# Reshaping a minibinder for LETM1 domain-containing protein 1

Our target is the Letm1 RBD domain of LETM1 domain-containing protein 1 from *Xenopus tropicalis*.

Target sequence: IYHRMRVEAYPEILDGLLNAVPKLSERNLRNQMFQLCTQVQHGTHPQVENLHAVCTAFSGPPLGMKRLDVQQMKALSRVMFLTPHLPAFLLQHRLGSHICEIQNLDCALLKLGVNELSEEELKRACYIRGLNSTHLSREDCETWLHCWLQLSSMLKVSEASLLLHCMVLLSANYLQSIKQ

Starting minibinder: SAYEEFTGLVQDELSQHEVLDLLSVARDIMGMVEKAREELDGDDAEERVAEYLGVLEAYMAHVAREIAKRNGLDEEELAPLIRRAVRAHLAQ

Predicted structure:
């Protein structure tokens, strides 16, 4: 139920990132963002270094936390299981609050160590960060979470929008479904 | 409690989650109301507070309408219960 709602938002968020690419002022940044988004759309797991390389796109216009358009914020809210039926200022406030809480948990988790988590704790840690982890192996969840934490440890507070979008960029190609 | 009365009337999991999220929204709005009163001059503060409370009222009505529609219930019966749940939550 909620898994479907989350997964259906992933392509919407990716399209929103692609629509922002022409608005980036630097040519190299535009090329990197385009490659990143299209590779994710075509089934590739992005590497942490490639995600970090575009972090400046997410600290000001057009993709910074205070610059996201309302449709992007609504889709991101759905990934976090938060209502999208609010005006932009409240969507922004709530998304900001939730990603800040996750960043605090990331700091604590880095000190504890991913290997100290039970399988249940590991899957929940991935789940709150945007991954439908229920049917994934422990190894897949550990790999995913290590990538998330590596990126999270490299980002400044002003770059929180990139981490928020990593809920999708890191998760979109971990789908588990049997087509009918 | 009003929330427990709601869950007894509406057992749909999605609807119960929507009310819990509404309670969270209400708390966030009241925090923003308090901040506005601390940081703005009287007339500007009152205008901002009215805007925020209007958003809460509109969202409560939206939630009541959607839950009533989904569950074949009367919105006029459901809306007061949801409002009571919000008021009780904010009193804590």
């Amino acid at each position: 139920i909620y898994h479907r709602m989350r997964v259906e938002a992933y392509p919407e968020i990716l399209d929103g990132l692609l629509n922002a690419v022409p608005k980036l002022s630097e040519r190299n940044l535009r090329n990197q963002m385009f490659q990143l988004c299209t590779q994710v759309q075509h089934g590739t797991h992005p590497q942490v270094e490639n995600l970090h390389a575009v972090c400046t796109a997410f600290s000001g216009p057009p993709l910074g936390m205070k610059r996201l358009d309302v449709q992007q914020m609504k889709a991101l809210s759905r990934v976090m299981f938060l209502t999208p039926h609010l005006p932009a200022f409240l969507l922004q406030h709530r998304l900001g609050s939730h990603i800040c809480e996750i960043q605090n948990l990331d700091c604590a988790l880095l000190k504890l160590g991913v290997n100290e988590l039970s399988e249940e704790e590991l899957k929940r840690a991935c789940y709150i960060r945007g991954l439908n982890s229920t049917h994934l192996s422990r190894e897949d969840c550990e790999t995913w979470l290590h990538c998330w934490l590596q990126l999270s440890s490299m980002l400044k507070v002003s770059e929180a929008s990139l981490l928020l979008h990593c809920m999708v960029l890191l998760s979109a190609n971990y789908l588990q479904s049997i087509k009918q | 409690s009003a929330y427990e009365e709601f869950t007894g009337l509406v057992q749909d999991e999605l609807s119960q989650h929507e009310v819990l999220d509404l309670l969270s929204v209400a708390r966030d709005i009241m925090g923003m109301v308090e901040k506005a009163r601390e940081e703005l001059d009287g007339d500007d503060a009152e205008e901002r507070v009215a805007e925020y409370l209007g958003v809460l009222e509109a969202y409560m009505a939206h939630v009541a309408r959607e839950i009533a529609k989904r569950n074949g219930l009367d919105e006029e019966e459901l809306a007061p219960l949801i409002r009571r749940a919000v008021r009780a939550h904010l009193a804590q």

Every structure and effect here comes from a model's prediction of the interface, not from measurement.

## p.Ile29Leu/p.Met32Asn/p.Tyr59Arg

We begin with p.Ile29Leu/p.Met32Asn/p.Tyr59Arg. The predicted verdict is a loss, so the starting design remains our incumbent.

On binder helix 2, Leu29 keeps target Leu90 and adds Phe89, but Asn32 gives up methionine's packing against target Phe89 and His93. On helix 3, Arg59 still hydrogen-bonds to target Thr83 but loses tyrosine's packing on Thr83, His85 and Leu86. Poorer packing plausibly costs us, though we cannot single out one substitution.

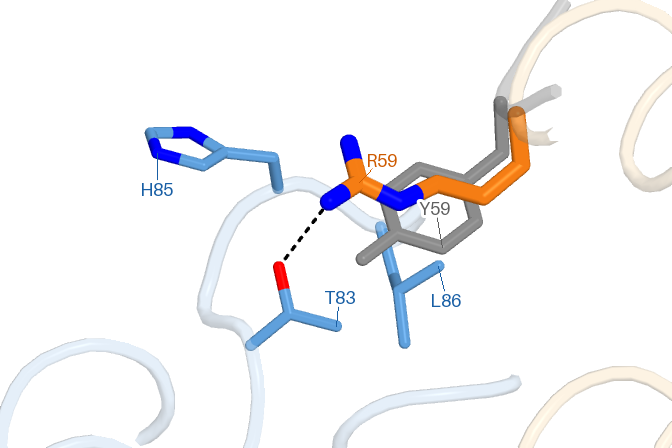
Here is p.Tyr59Arg, with the old side chain gray, the new one orange, and target Thr83, His85 and Leu86 blue. These views use one predicted model apiece and draw its polar contacts as dashes; the text goes by what most predictions agree on, which may be fewer bonds.

## p.Asp21Tyr/p.Ile29Phe

Against the incumbent, p.Asp21Tyr/p.Ile29Phe loses heavily on predicted affinity.

The incumbent's Asp21, on helix 2, hydrogen-bonds to the target's Thr83 backbone and forms a salt bridge with Arg94, while binder Ile29 rests on target Leu90. Tyrosine removes the negative charge, a possible cause, but this variant's placement is too uncertain for us to read new contacts.

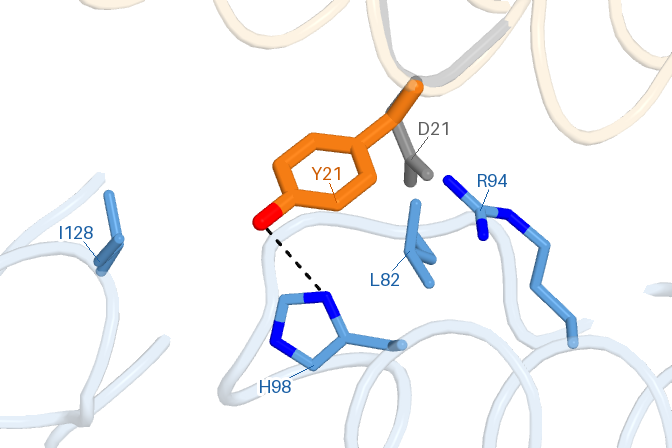
We see p.Asp21Tyr, the old binder laid onto the new pose, with target Leu82, Arg94, His98 and Ile128.

## p.Asp21Tyr/p.Tyr59Leu

The p.Asp21Tyr/p.Tyr59Leu variant is expected to bind far more weakly than the incumbent.

Binder Tyr21 lies against target Phe81 and Thr83 and bonds to the Phe81 backbone, but the salt bridge is gone. Binder Leu59 retains only target Leu86 and cannot hydrogen-bond to Thr83. Apparently the new contacts do not repay these losses.

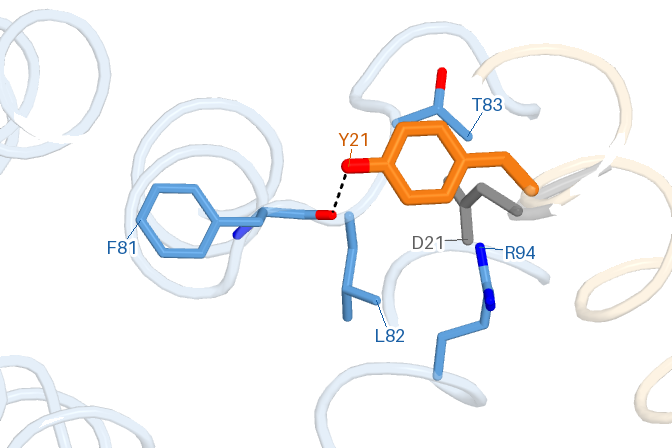
This is p.Asp21Tyr beside target Phe81, Leu82, Thr83 and Arg94.

## p.Tyr52Leu/p.His62Leu

For p.Tyr52Leu/p.His62Leu, the modelled interface is about as good as the incumbent's, and the incumbent stays.

Both helix 3 leucines inherit their predecessors' partners: target Phe89 for position 52, target His85 for position 62. That suggests neither ring is essential here.

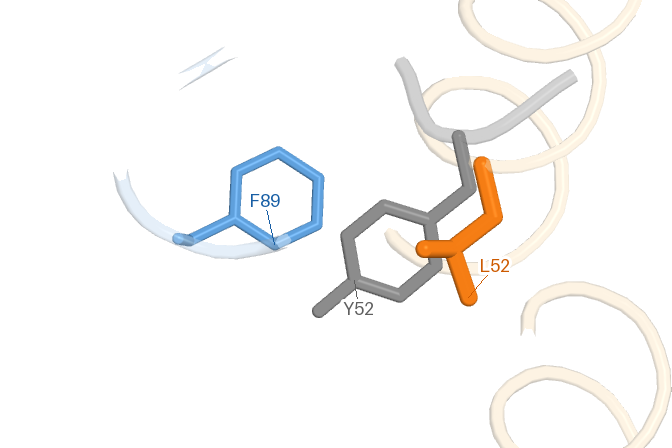
Here is p.Tyr52Leu with target Phe89.

## p.Glu13Asp/p.Tyr59Glu

Next comes p.Glu13Asp/p.Tyr59Glu. The computed verdict is a gain, and we carry both forward.

Binder residue 13 only grazes target Tyr2, before and after. Binder Glu59 keeps the hydrogen bond to target Thr83 and the contact with Leu86, while shedding the ring's other packing. A carboxylate may suit the threonine hydroxyl better, but the contacts alone do not explain the gain.

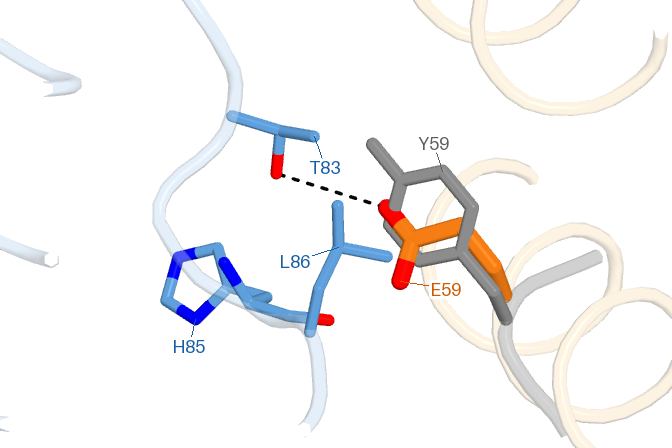
We see p.Tyr59Glu with target Thr83, His85 and Leu86.

## p.Leu14Gln/p.His62Arg

Against the incumbent, p.Leu14Gln/p.His62Arg probably loses on predicted affinity, so we leave it behind.

Binder Gln14 settles against target Tyr2, which leucine only brushed. Binder Arg62 keeps target His85 and adds a hydrogen bond to Thr83. Elsewhere, binder His17 and Val55 lose their packing on target Tyr2 and Phe89 respectively, perhaps offsetting those additions.

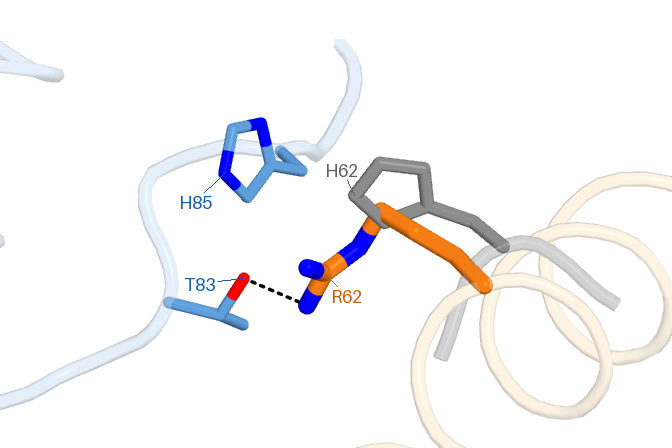
This is p.His62Arg beside target Thr83 and His85.

## p.Glu51Leu/p.Glu59Leu

The p.Glu51Leu/p.Glu59Leu variant is predicted to bind much more weakly than the incumbent.

Binder position 51 loses only a glancing contact with target Phe89. Binder Leu59 stays on target Leu86 but forfeits the Thr83 hydrogen bond, and binder His62 slips off target His85. Both variants with Leu59 fare badly, suggesting that this target loop prefers a polar partner.

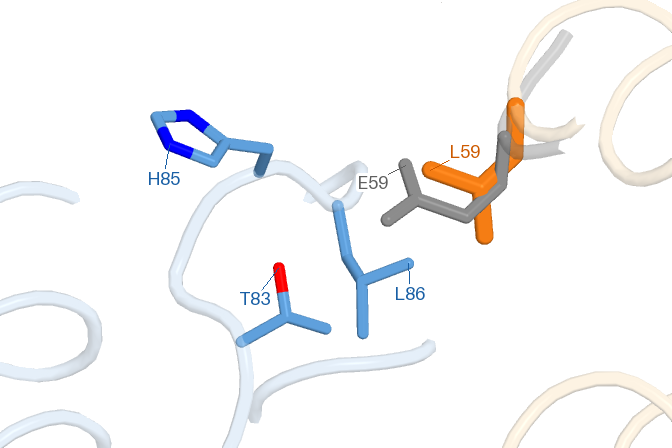
Here is p.Glu59Leu with target Thr83, His85 and Leu86.

## p.Met32Phe/p.Glu38Ala

For p.Met32Phe/p.Glu38Ala, the modelled interface is better than the incumbent's, and this variant takes over.

Binder Phe32 keeps methionine's target partners, Phe89 and His93, and adds Leu90, although binder Val55 lets go of target Phe89. A broad aromatic ring plausibly suits this largely nonpolar helical surface. Binder position 38 has no lasting contact either way, so Phe32 is the likelier contributor, but we never see it tested alone.

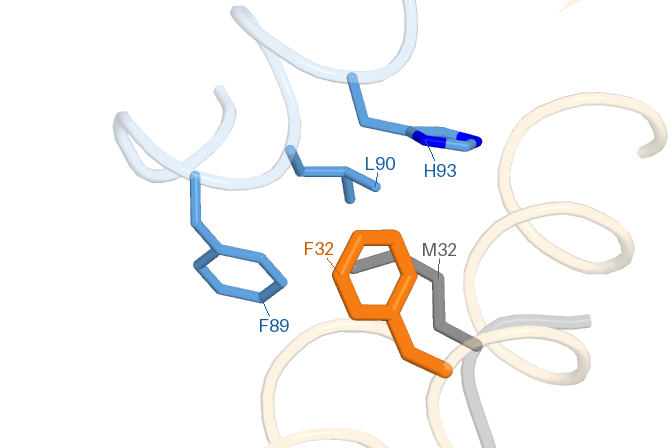
We see p.Met32Phe with target Phe89, Leu90 and His93.

## p.Asp21Met/p.His62Gln

Now take p.Asp21Met/p.His62Gln. The predicted verdict is a large loss.

In the incumbent, Asp21 holds the target's Thr83 backbone and Arg94, and binder His62 leans on target His85. Neither replacement can be placed reliably. Methionine cannot form a salt bridge, but blaming that is only an inference.

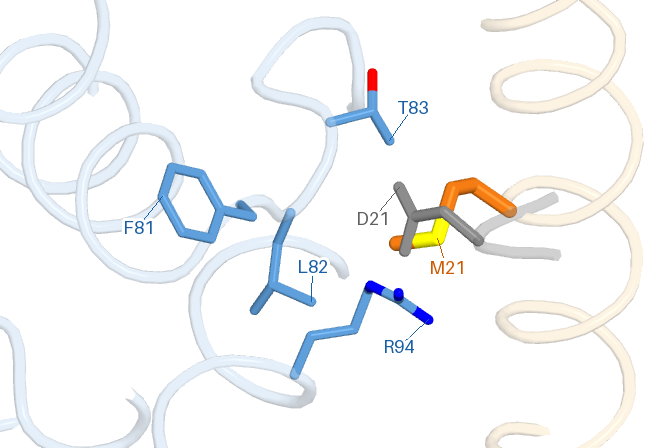
This is p.Asp21Met with target Phe81, Leu82, Thr83 and Arg94.

## p.Asp21Ser/p.Val25Ala

Against the incumbent, p.Asp21Ser/p.Val25Ala loses by a wide margin on computed affinity.

Binder Ser21 keeps neither the hydrogen bond to target Thr83 nor the salt bridge to Arg94. One turn along, Ala25 scarcely reaches target Leu86 and Arg94, where valine sat snugly. Both side chains seem too short, and serine also lacks the charge.

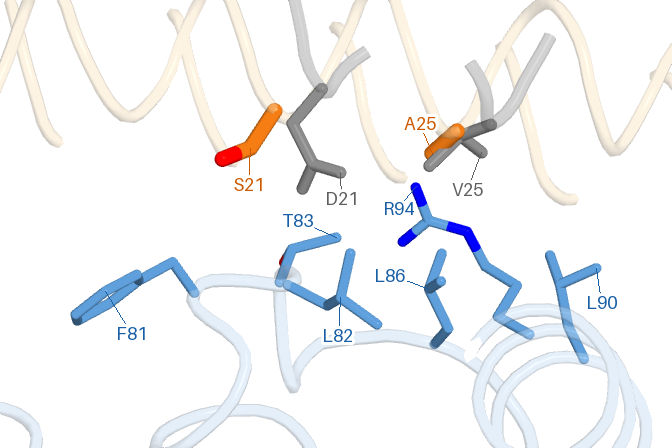
Here is p.Asp21Ser/p.Val25Ala with target Phe81, Leu82, Thr83, Leu86, Leu90 and Arg94.

## p.His17Met/p.Asp21Ile

The p.His17Met/p.Asp21Ile variant is expected to show far weaker binding than the incumbent.

The incumbent's His17 touches target Tyr2 and hydrogen-bonds to the Phe81 backbone. Here both it and binder Asp21 become nonpolar, and no trustworthy pose emerges. Notice that every replacement of Asp21 accompanies a large loss, though always alongside another substitution.

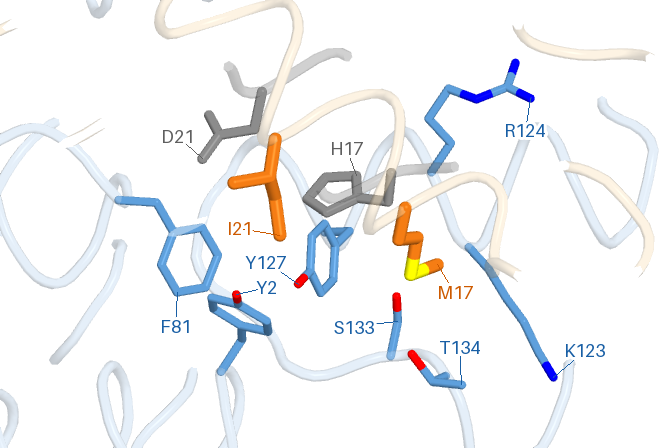
We see p.His17Met/p.Asp21Ile, the old binder laid onto the new pose, with target residues including Tyr2, Phe81, Arg124 and Tyr127.

## p.Leu14Tyr/p.Glu59Asn

For p.Leu14Tyr/p.Glu59Asn, the predicted interface roughly equals the incumbent's, so neither substitution is kept.

Binder Tyr14 packs against target Ile1, Tyr2 and Met5, which leucine merely skimmed. Binder Asn59 stays on target Leu86 and trades the Thr83 hydrogen bond for one to the His85 backbone. A neutral polar residue may therefore serve at 59, unless Tyr14 is masking a cost.

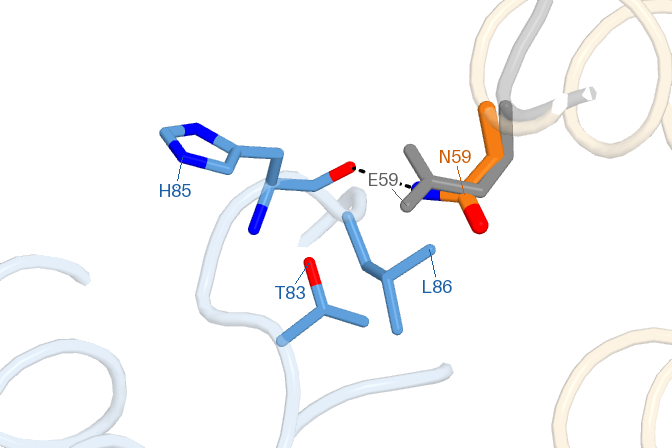
This is p.Glu59Asn beside target Thr83, His85 and Leu86.

## p.Leu14Gln/p.His62Arg/p.Glu76Pro

We turn to p.Leu14Gln/p.His62Arg/p.Glu76Pro. The computed verdict is a gain, and all three join the incumbent.

Binder Arg62 again adds a hydrogen bond to target Thr83 while retaining His85. Binder Gln14 now makes no stable target contact, and position 76, on helix 4, has none before or after. Recall that the first two substitutions were a probable loss earlier. Pro76, or the background containing Phe32 and Ala38, may make the difference; the contacts do not settle it.

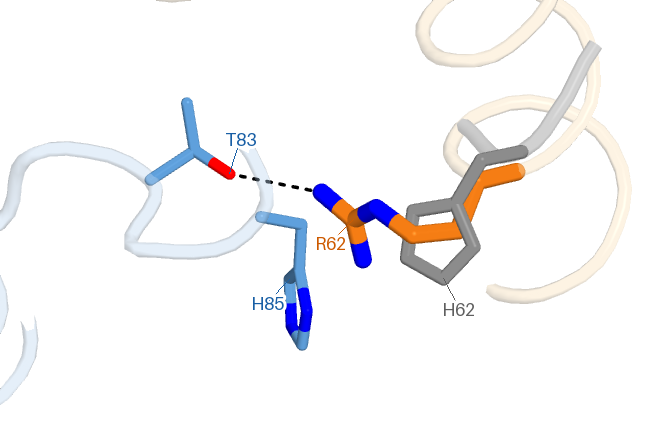
Here is p.His62Arg with target Thr83 and His85.

## p.His17Trp/p.Asp28Val

Against the incumbent, p.His17Trp/p.Asp28Val loses on predicted affinity.

Binder Trp17 preserves histidine's contacts with target Phe81 and adds Tyr2 and Leu82. But binder Val28 gives up aspartate's salt bridge to target Arg94 and its packing on His93, and binder Glu59 loses its hydrogen bond to target Thr83. The lost polar pairings seem to outweigh the extra packing.

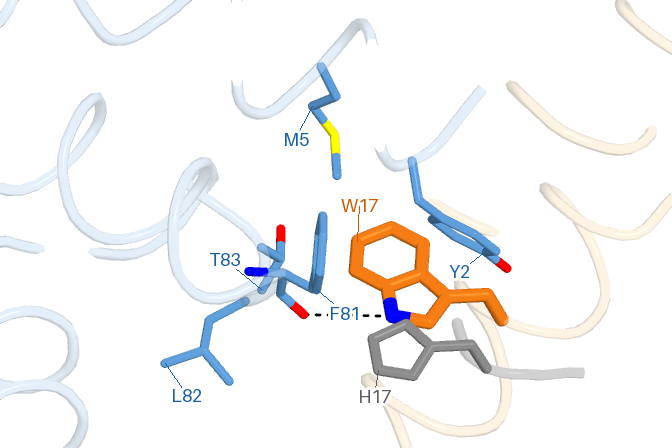
We see p.His17Trp with target Tyr2, Met5, Phe81, Leu82 and Thr83.

## p.Glu59His/p.Arg62Ser

The p.Glu59His/p.Arg62Ser variant is expected to bind slightly more weakly than the incumbent, which stays.

Binder His59 still rests on target Thr83 and Leu86, while the short Ser62 loses arginine's hold on target His85. Both hydrogen bonds from these positions to target Thr83 disappear. The small penalty suggests they help without being indispensable.

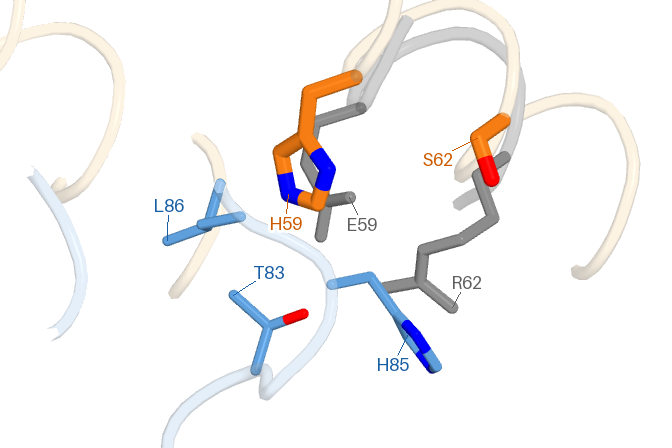
This is p.Glu59His/p.Arg62Ser with target Thr83, His85 and Leu86.

## What this target wants

Our best design carries p.Glu13Asp/p.Leu14Gln/p.Met32Phe/p.Glu38Ala/p.Tyr59Glu/p.His62Arg/p.Glu76Pro. It is predicted to be far better than the start, with a confidently modelled interface.

Final sequence: SAYEEFTGLVQDDQSQHEVLDLLSVARDIMGFVEKARAELDGDDAEERVAEYLGVLEAEMARVAREIAKRNGLDEPELAPLIRRAVRAHLAQ

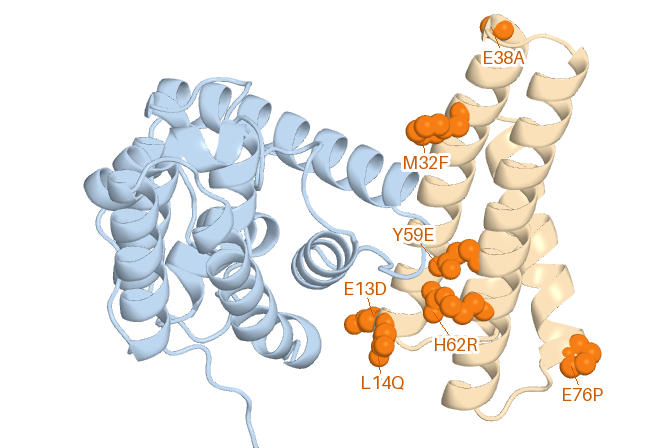
Here is the whole final complex, target pale blue and binder pale orange, with side chains that differ from the start as orange spheres.

On binder helix 2, the predictions favor aspartates at 21 and 28 pairing with target Arg94, with the strongest case for Asp21, which also holds the target's Thr83 backbone. Binder Ser24, never varied, hydrogen-bonds to the same arginine, and binder His17 to the target's Phe81 backbone. They also favor nonpolar side chains at binder 25, 29 and 32, here valine, isoleucine and phenylalanine, covering target Leu86, Phe89, Leu90 and His93.

On helix 3, they favor polar residues that reach the target loop around Thr83, such as the binder's Glu59 and Arg62, although the arginine's benefit may depend on context. Binder position 52 appears to accept tyrosine or leucine against target Phe89.

The predictions disfavor variants that replace Asp21 or Asp28, shrink position 25 or 32, or put leucine at 59. Above all, they argue against trading the salt bridges to target Arg94 for more nonpolar contact.